# Substitutions in a minibinder against a bacterial exonuclease

The target is a bacterial exonuclease: MPRISTPFIMDIEASGFGPDSYPIEVGLALGDGSRFCSLIVPAEHWTHWDASAQGVHNISREMLARHGSHIHQVATELNAMLSGKTVYSDGWVVDKPWLIRLFEAAGIDMQFQLSPIEVIMTEPQILLWDETKARLTREANIPRHRASNDAWLIQETYRHTLAELTAEAAG

The starting design is a 66-residue minibinder: QPKVFTPDELAQIIAQIMERFAATVARVGAENPGFDLNDPTPAEKQDFLDGFKQATRDVVIEWIRR

Predicted structure:
Amino acid sequence: MPRISTPFIMDIEASGFGPDSYPIEVGLALGDGSRFCSLIVPAEHWTHWDASAQGVHNISREMLARHGSHIHQVATELNAMLSGKTVYSDGWVVDKPWLIRLFEAAGIDMQFQLSPIEVIMTEPQILLWDETKARLTREANIPRHRASNDAWLIQETYRHTLAELTAEAAG
Amino acid sequence: QPKVFTPDELAQIIAQIMERFAATVARVGAENPGFDLNDPTPAEKQDFLDGFKQATRDVVIEWIRR
């Protein structure tokens, strides 16, 4: 069975942290290297807002109202792109509840799986992860905490930790 | 060698990750009576995220080593 070399990655930005928080941006890095990004117009009953989180991701409530896609449309697009696939996240414990909240608000079933990226890593990849991601973050010099940029960075970190392991085994 | 987990193994891994996350939340709340998960300080947020990330890795490494 071939090893996954370019996993599908999802990353989510949210109104803040905690049980009342909700997704405000979803980003994907797909298996072919392409990307998807959507801001999300919050549901009427989604009222949590953490100003310190806004300082990190730079997404205002005005940006969501002006540029966001409606929840049903976002969820439908995610299903269209990901149906039957497993998508990975390096922050699964928080991303999964946010994703569930999105689909609950959309009123449709999620047609794909979200799993922790660690379940497809080797132990050496897990041990190399933080240092490799930090290095790639510095080298890329891209805006952080925007979901599609972070999803791409996670996908690149997976590929680089896999390649570093292969190079070390050969040396 | 890379490990390919079966669906049953993945379900158990996920359940163990969730259990450790729930335990971490409960412990922080008990140790910090004023703690509000919806409004953590930046330091609390970072400690929490670091802790759950490490719990995820610990669970997966335990399963790899079986």

All structures and binding outcomes here are computational estimates, and none has been measured.

## F21M/L37A

What happens when the binder takes F21M in helix 1 and L37A in the loop between its helices? Predicted affinity stays about the same, so the starting design remains the working design.

Methionine keeps the phenylalanine's contact with target V93. Alanine still touches target P19 but no longer reaches target F17, while binder K45 gains a hydrogen bond to target S52. Neither original side chain seems essential, though gains and losses could be cancelling.

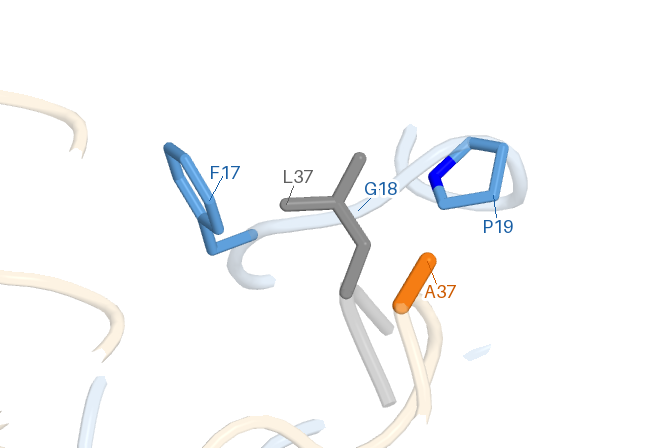
L37A beside target F17, G18 and P19, with the old side chain in gray, the new one in orange and target residues in blue. Here and below, any dashes link polar atoms that lie close in one sampled model; the discussion ignores those that don't recur across predictions.

## R57K/I61F

How does helix 2 respond to R57K/I61F? Predicted affinity falls sharply, and the mutant is set aside.

Lysine preserves the arginine's salt bridge to target D130 and its contact with target I126, but loses target E118. Phenylalanine keeps the isoleucine's partners, target E123 and I126, and adds target L127. The lost contact or an awkward fit for the larger ring could be responsible, even though charge and hydrophobicity are conserved.

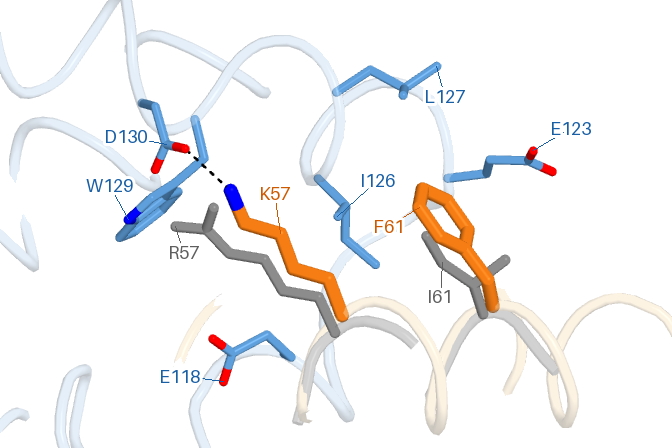
R57K/I61F among target E118, E123, I126, L127 and D130.

## I14E

What does a negative charge do at position 14 of helix 1? Predicted affinity rises, and I14E enters the working design.

Like isoleucine, glutamate lies against target W92 and P116, but it also forms a hydrogen bond to target S115. Its carbon stem probably supplies enough packing while its tip finds a polar partner. Binder M18 also gains contacts with target V93 and P97, which may contribute, and binder P2 loses touch with target R3.

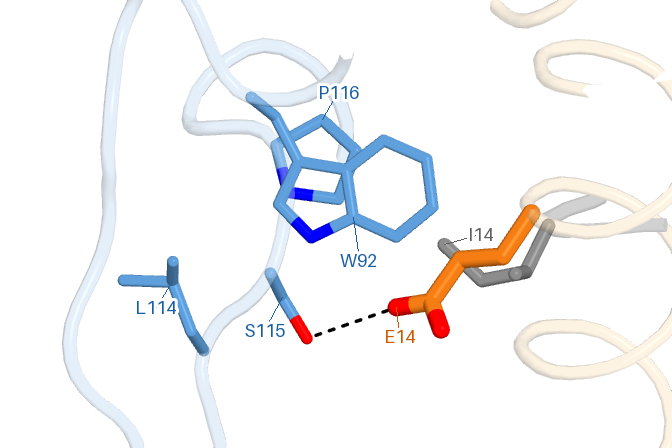
I14E with target W92, S115 and P116.

## P2A

Does it matter if the proline near the binder's N-terminus becomes alanine? P2A is predicted to be tolerated, with no clear gain, so the working design keeps proline.

Proline rests against target T122, whereas alanine only grazes target I120 and T122. That peripheral packing appears to be worth little.

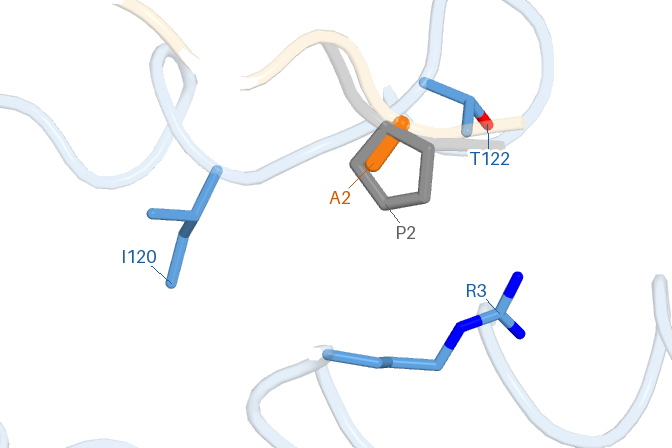
Binder P2A near target R3, I120 and T122.

## N38Y/V60Y

What if tyrosines replace both N38 in the binder's central loop and V60 in helix 2? The pair is computed to be strongly unfavorable and is dropped.

Binder N38 hydrogen-bonds to the side chain and backbone of target D20, and through its own backbone to target H48. Tyrosine gives up those bonds and simply lies on target G18 and P19. Binder Y60 keeps target E118 and V119 and adds P116, but binder E14 loses target S115 and P116, and binder F5 loses target V119. Both the broken loop bonds and crowding by Y60 are plausible causes.

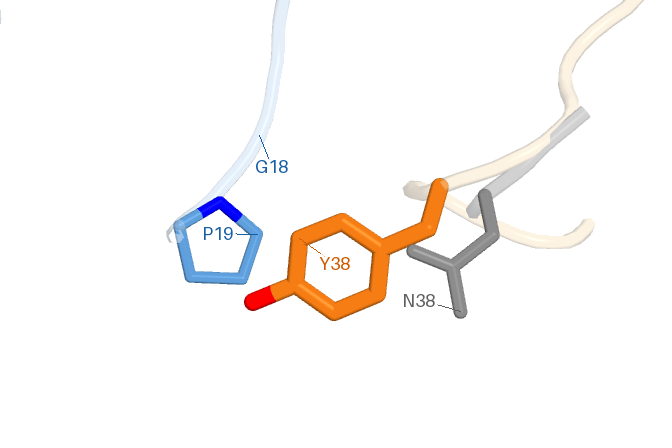
N38Y by target G18 and P19, with the old binder laid onto the new pose.

## P2E

How does glutamate fare at binder position 2? Predicted affinity is essentially unchanged, and P2E is not kept.

The proline's contact with target T122 disappears, and glutamate finds no lasting partner, which again suggests that the contact is dispensable.

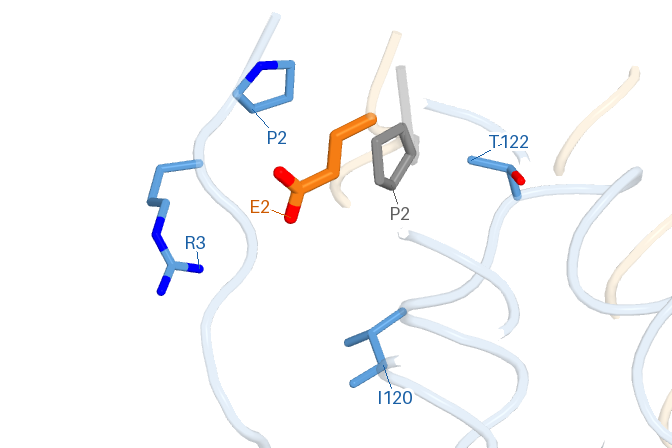
Binder P2E near target P2, R3, I120 and T122.

## M18L/N38F

What comes of pairing M18L in helix 1 with N38F in the central loop? Predicted affinity is lower, so the working design stands.

Methionine reaches across target W92, V93, K96 and P97, while the shorter, branched leucine touches only W92. Phenylalanine stays against target P19 and D20 but loses the asparagine's hydrogen bonds, and binder L37 loses contact with target G18. Both mutants with a ring at position 38 fare poorly, though each carries another substitution that could explain the loss.

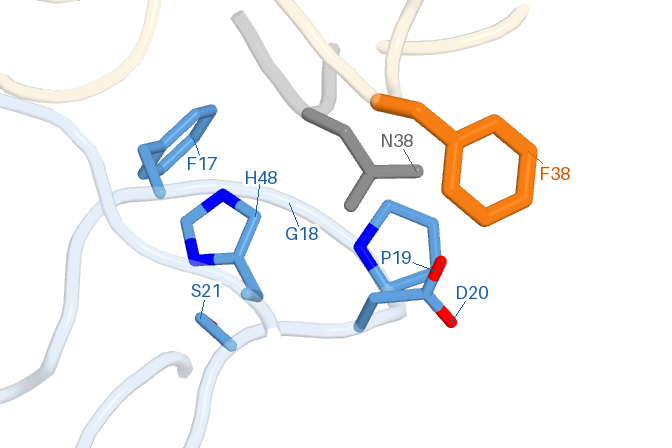
N38F with target P19, D20 and H48.

## P2Y

Does an aromatic ring at binder position 2 make a difference? P2Y is computed to be neutral, and proline stays.

Tyrosine retains the contact with target T122, extends to target P2 and R3, and hydrogen-bonds to the backbone of target P2. These additions may count for little because chain ends tend to be mobile.

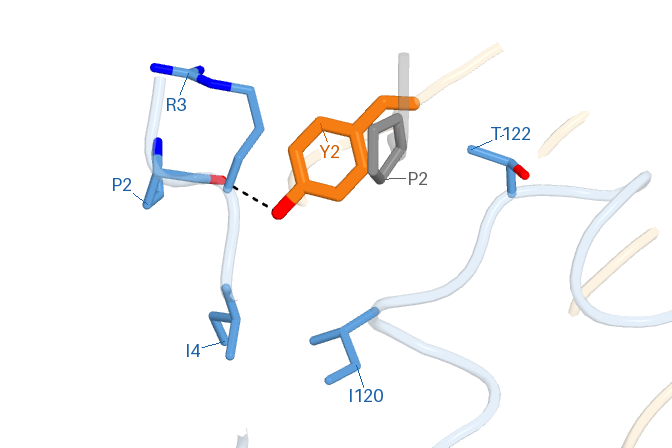
Binder P2Y alongside target P2, R3 and T122.

## R57P

What follows when proline replaces R57 in helix 2? R57P is predicted to be severely damaging and is rejected.

In the working design, this arginine lies against target E118 and I126 and forms salt bridges with target E118 and D130. The mutant cannot be placed reliably on the target. Proline removes the positive charge and lacks the backbone NH that a helix uses for hydrogen bonding, so it probably harms both the interface and the fold.

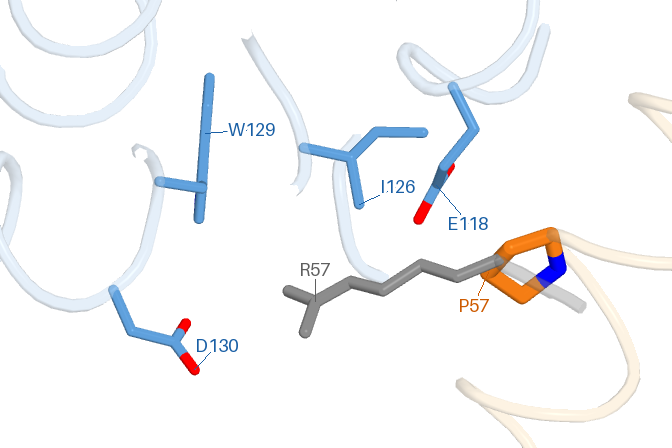
R57P with target E118, I126, W129 and D130.

## F5M/R57I

And what about isoleucine at position 57, together with F5M in the binder's N-terminal loop? Predicted affinity falls, and neither substitution is carried forward.

Methionine keeps the phenylalanine's contact with target V119. Isoleucine holds on to target I126 but cannot make the arginine's salt bridges to target E118 and D130, and binder P2 loses target T122. The missing charge is the likeliest cause, although F5M may share the cost.

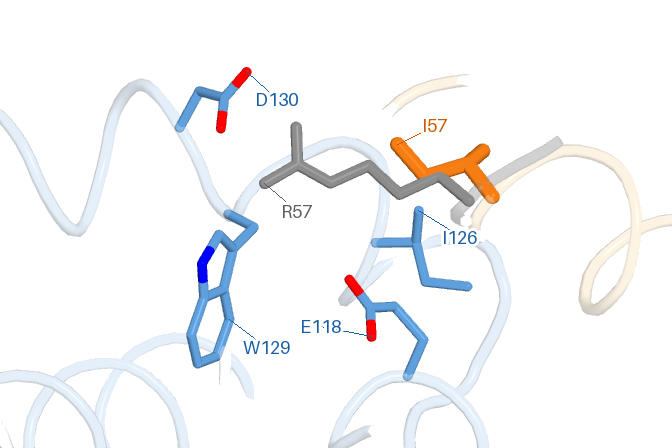
R57I amid target E118, I126, W129 and D130.

## F52L

How does exchanging F52 for leucine in helix 2 play out? Predicted affinity holds steady, and the working design retains phenylalanine.

The ring touches target F17 and V93, while leucine reaches only V93. Binder I17 also picks up target V93, so a smaller hydrophobic side chain seems adequate, perhaps with help from helix 1.

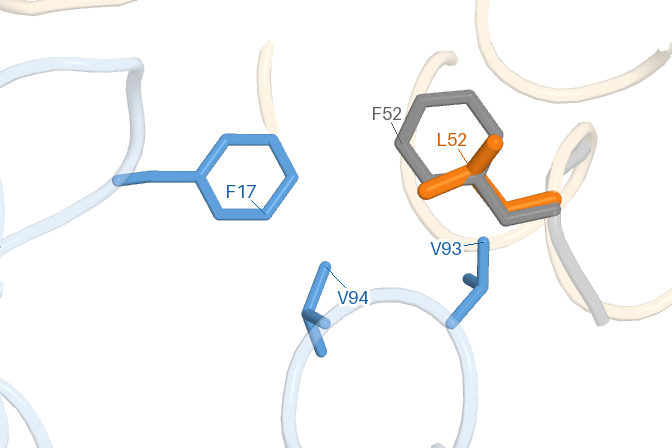
F52L next to target F17, V93 and V94.

## A23L/K45R

What do A23L in helix 1 and K45R in helix 2 do together? They are predicted to be tolerated, without an advantage that would change the working design.

Binder position 23 has no stable target contact with either side chain. Arginine keeps the lysine's contact with target F17 and adds a salt bridge to target D50 and a hydrogen bond to target S52. Elsewhere, binder I17 gains target V93 as binder M18 loses it, and binder L37 loses target P19. Lost packing may offset the new polar bonds.

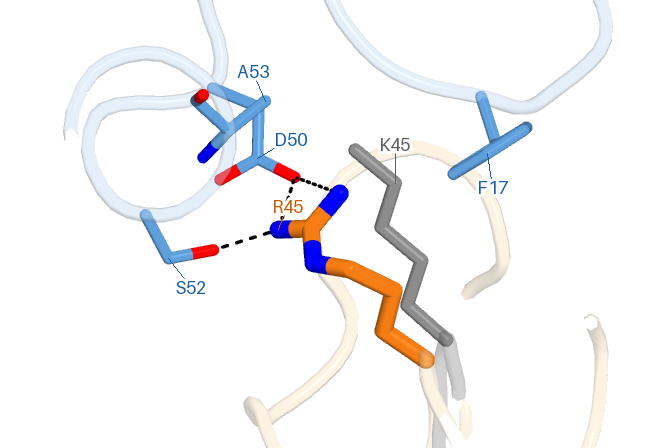
K45R with target F17, D50 and S52.

## F21A/D39Y

What is the effect of F21A in helix 1 combined with D39Y in the central loop? The pair is predicted to be advantageous, and both join I14E in the working design.

Binder D39 sits close to another negative charge, target D50. Tyrosine removes that pairing and settles against target H48 and D50. Alanine still touches target V93, as the phenylalanine does, and binder T56 gains target P116. Relief of charge repulsion is an appealing explanation, but the smaller residue at position 21 could also help.

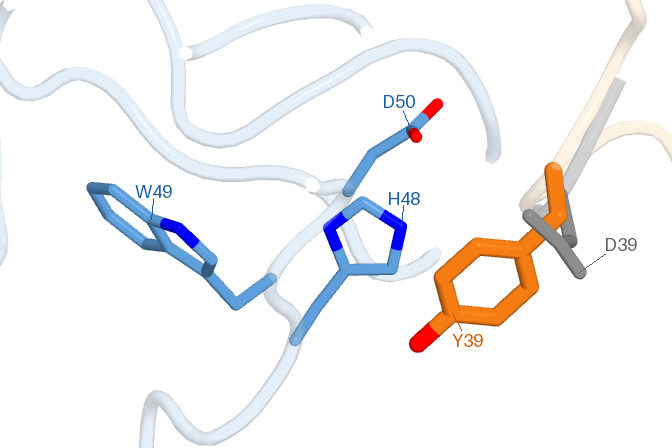
D39Y beside target H48, W49 and D50.

## I61R

How does arginine fare in place of I61 in helix 2? Predicted affinity is far lower, so isoleucine stays.

Isoleucine nestles against target E123 and I126, and the mutant yields no dependable bound structure. Although target E123 offers an opposite charge, this spot probably suits a compact hydrophobic side chain better than a long, charged one. That would also fit the result for R57K/I61F.

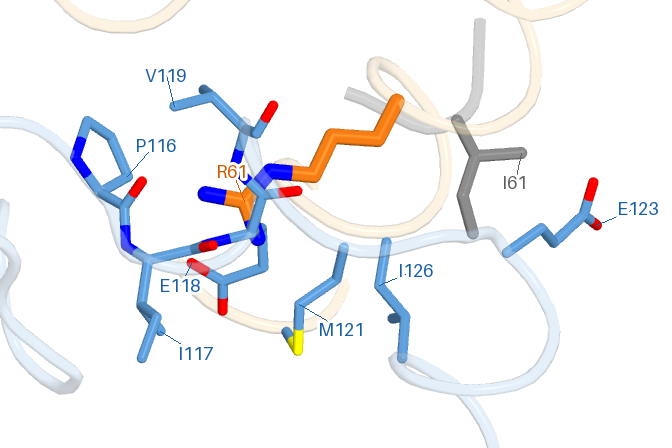
I61R laid onto the earlier design's pose, near target E118, V119, E123 and I126.

## P2W/K3M

What changes with P2W/K3M at the binder's N-terminus? Predicted affinity hardly moves, and the pair is left out.

Binder P2 now rests on target M1 and P2, while tryptophan makes no persistent contact. Lysine and methionine at position 3 both just brush target V119. Binder K53 gains a salt bridge to target E118, with no evident net benefit.

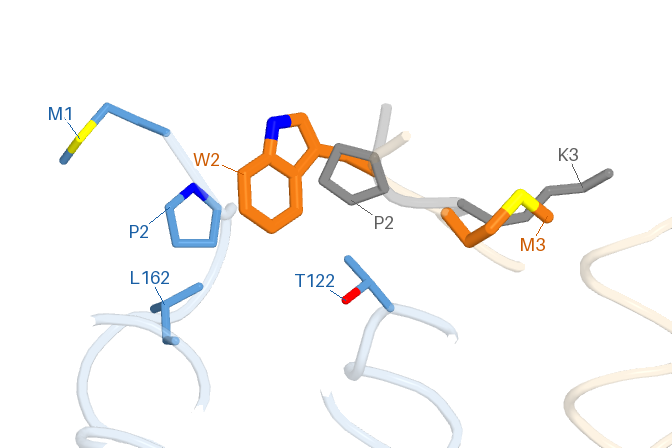
Binder P2W/K3M near target M1, P2 and T122.

## I13T/K45R

What if K45R comes with I13T in helix 1? This combination is computed to be highly unfavorable and is discarded.

In the working design, binder I13 only skims target V119, and binder K45 lies against target F17. The mutant's placement is too uncertain to read, and the old contacts do not explain the loss. K45R is tolerated alongside A23L in an earlier background, so suspicion falls on threonine, which might weaken the helix or the binder's core, but I13T is not tested alone.

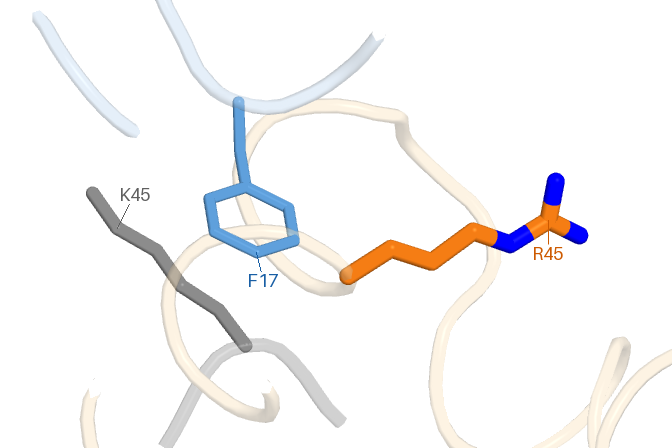
K45R by target F17, with the mutant laid onto the earlier design's pose.

## Y39S

What happens when the tyrosine at binder position 39 shrinks to serine? Predicted affinity is about level, and the working design keeps tyrosine.

Serine gives up the contacts with target H48 and D50, so the ring's packing appears unnecessary. The gain from F21A/D39Y more likely comes from removing the aspartate, from F21A, or from both.

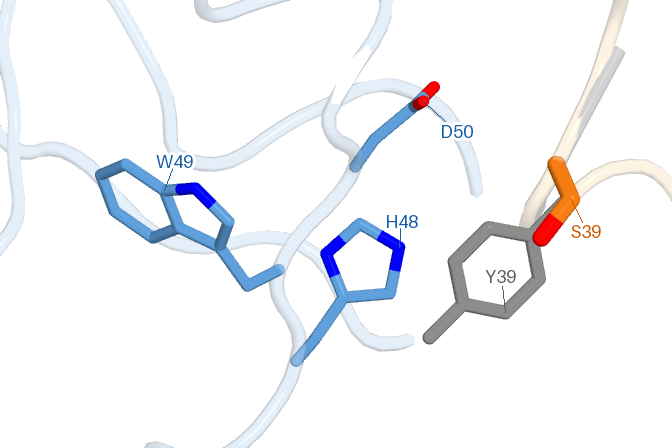
Y39S near target H48, W49 and D50.

## L37E

How does the central loop respond to glutamate at position 37? Predicted affinity falls steeply, and L37E is not adopted.

Leucine covers target F17 and P19, and with glutamate no convincing complex emerges. Since alanine is tolerated here in F21M/L37A, the trouble is probably less the loss of leucine than the arrival of a charge against a nonpolar patch.

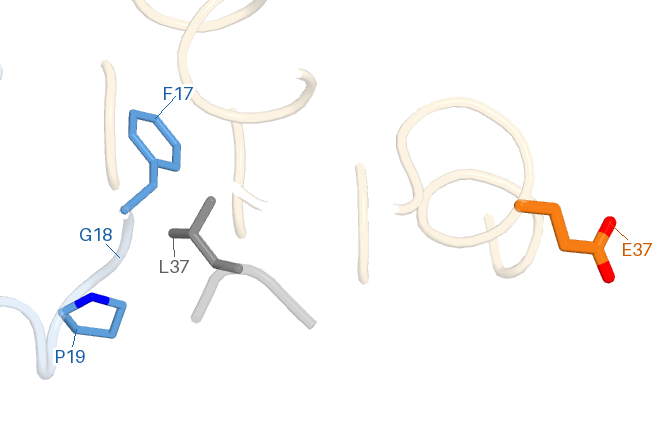
L37E laid onto the earlier design's pose, beside target F17, G18 and P19.

## R65M

What does methionine do in place of R65, at the end of helix 2? R65M is predicted to be very damaging, so arginine remains.

Arginine forms a salt bridge with target E123 that uncharged methionine cannot make, and the mutant has no trustworthy bound arrangement. The charge pair may anchor this end of the helix.

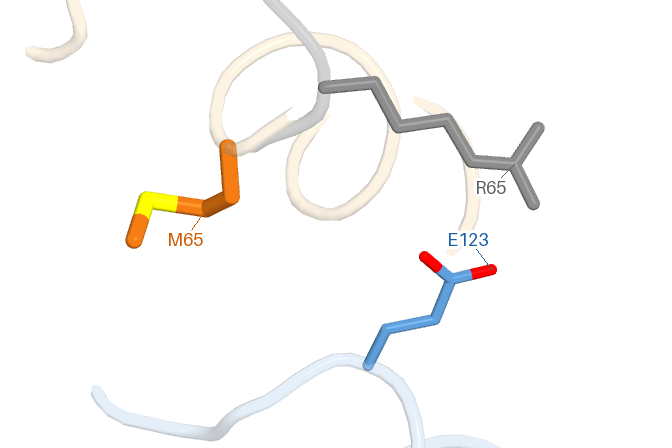
R65M near target E123, with the mutant laid onto the earlier design's pose.

## What this target wants from a binder

The best design overall carries I14E/F21A/D39Y. Its interface is modelled with confidence, and its predicted affinity is far higher than that of the starting design.

Its sequence is: QPKVFTPDELAQIEAQIMERAAATVARVGAENPGFDLNYPTPAEKQDFLDGFKQATRDVVIEWIRR

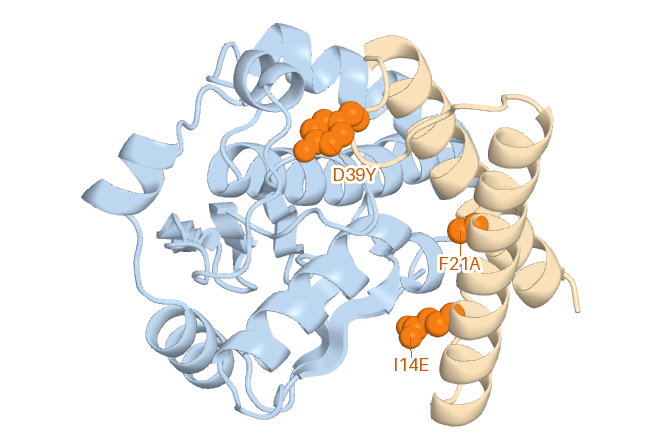
The whole final complex, with the target in pale blue, the binder in pale orange and the side chains of I14E/F21A/D39Y as orange spheres.

Along helix 2, the predictions favor positive charges flanking compact hydrophobic residues. Binder R57 pairs with target E118 and D130, binder R65 pairs with target E123, and binder I61 sits between them against target I126. Every mutant that alters one of these positions has lower predicted affinity, as does the one that enlarges binder V60, though several carry a second substitution.

On helix 1, they favor glutamate at position 14, where it can lie against target W92 and P116 while bonding to S115. A long, flexible methionine appears to suit position 18, although that evidence comes from a double mutant. Alanine suffices at position 21.

In the central loop, the favored pattern is a nonpolar residue at 37 near target F17 and P19, a hydrogen-bonding asparagine at 38 facing target D20, and an uncharged residue at 39 beside target D50. Elsewhere, binder position 2 accepts very different side chains, and position 52 accepts leucine.

The predictions argue against proline at binder position 57, loss of either arginine at 57 or 65, glutamate at 37 and arginine at 61. With less certainty, they also discourage aromatic rings at 38, 60 and 61, and threonine at 13. Extra contacts alone, as P2Y shows, do not ensure higher predicted affinity.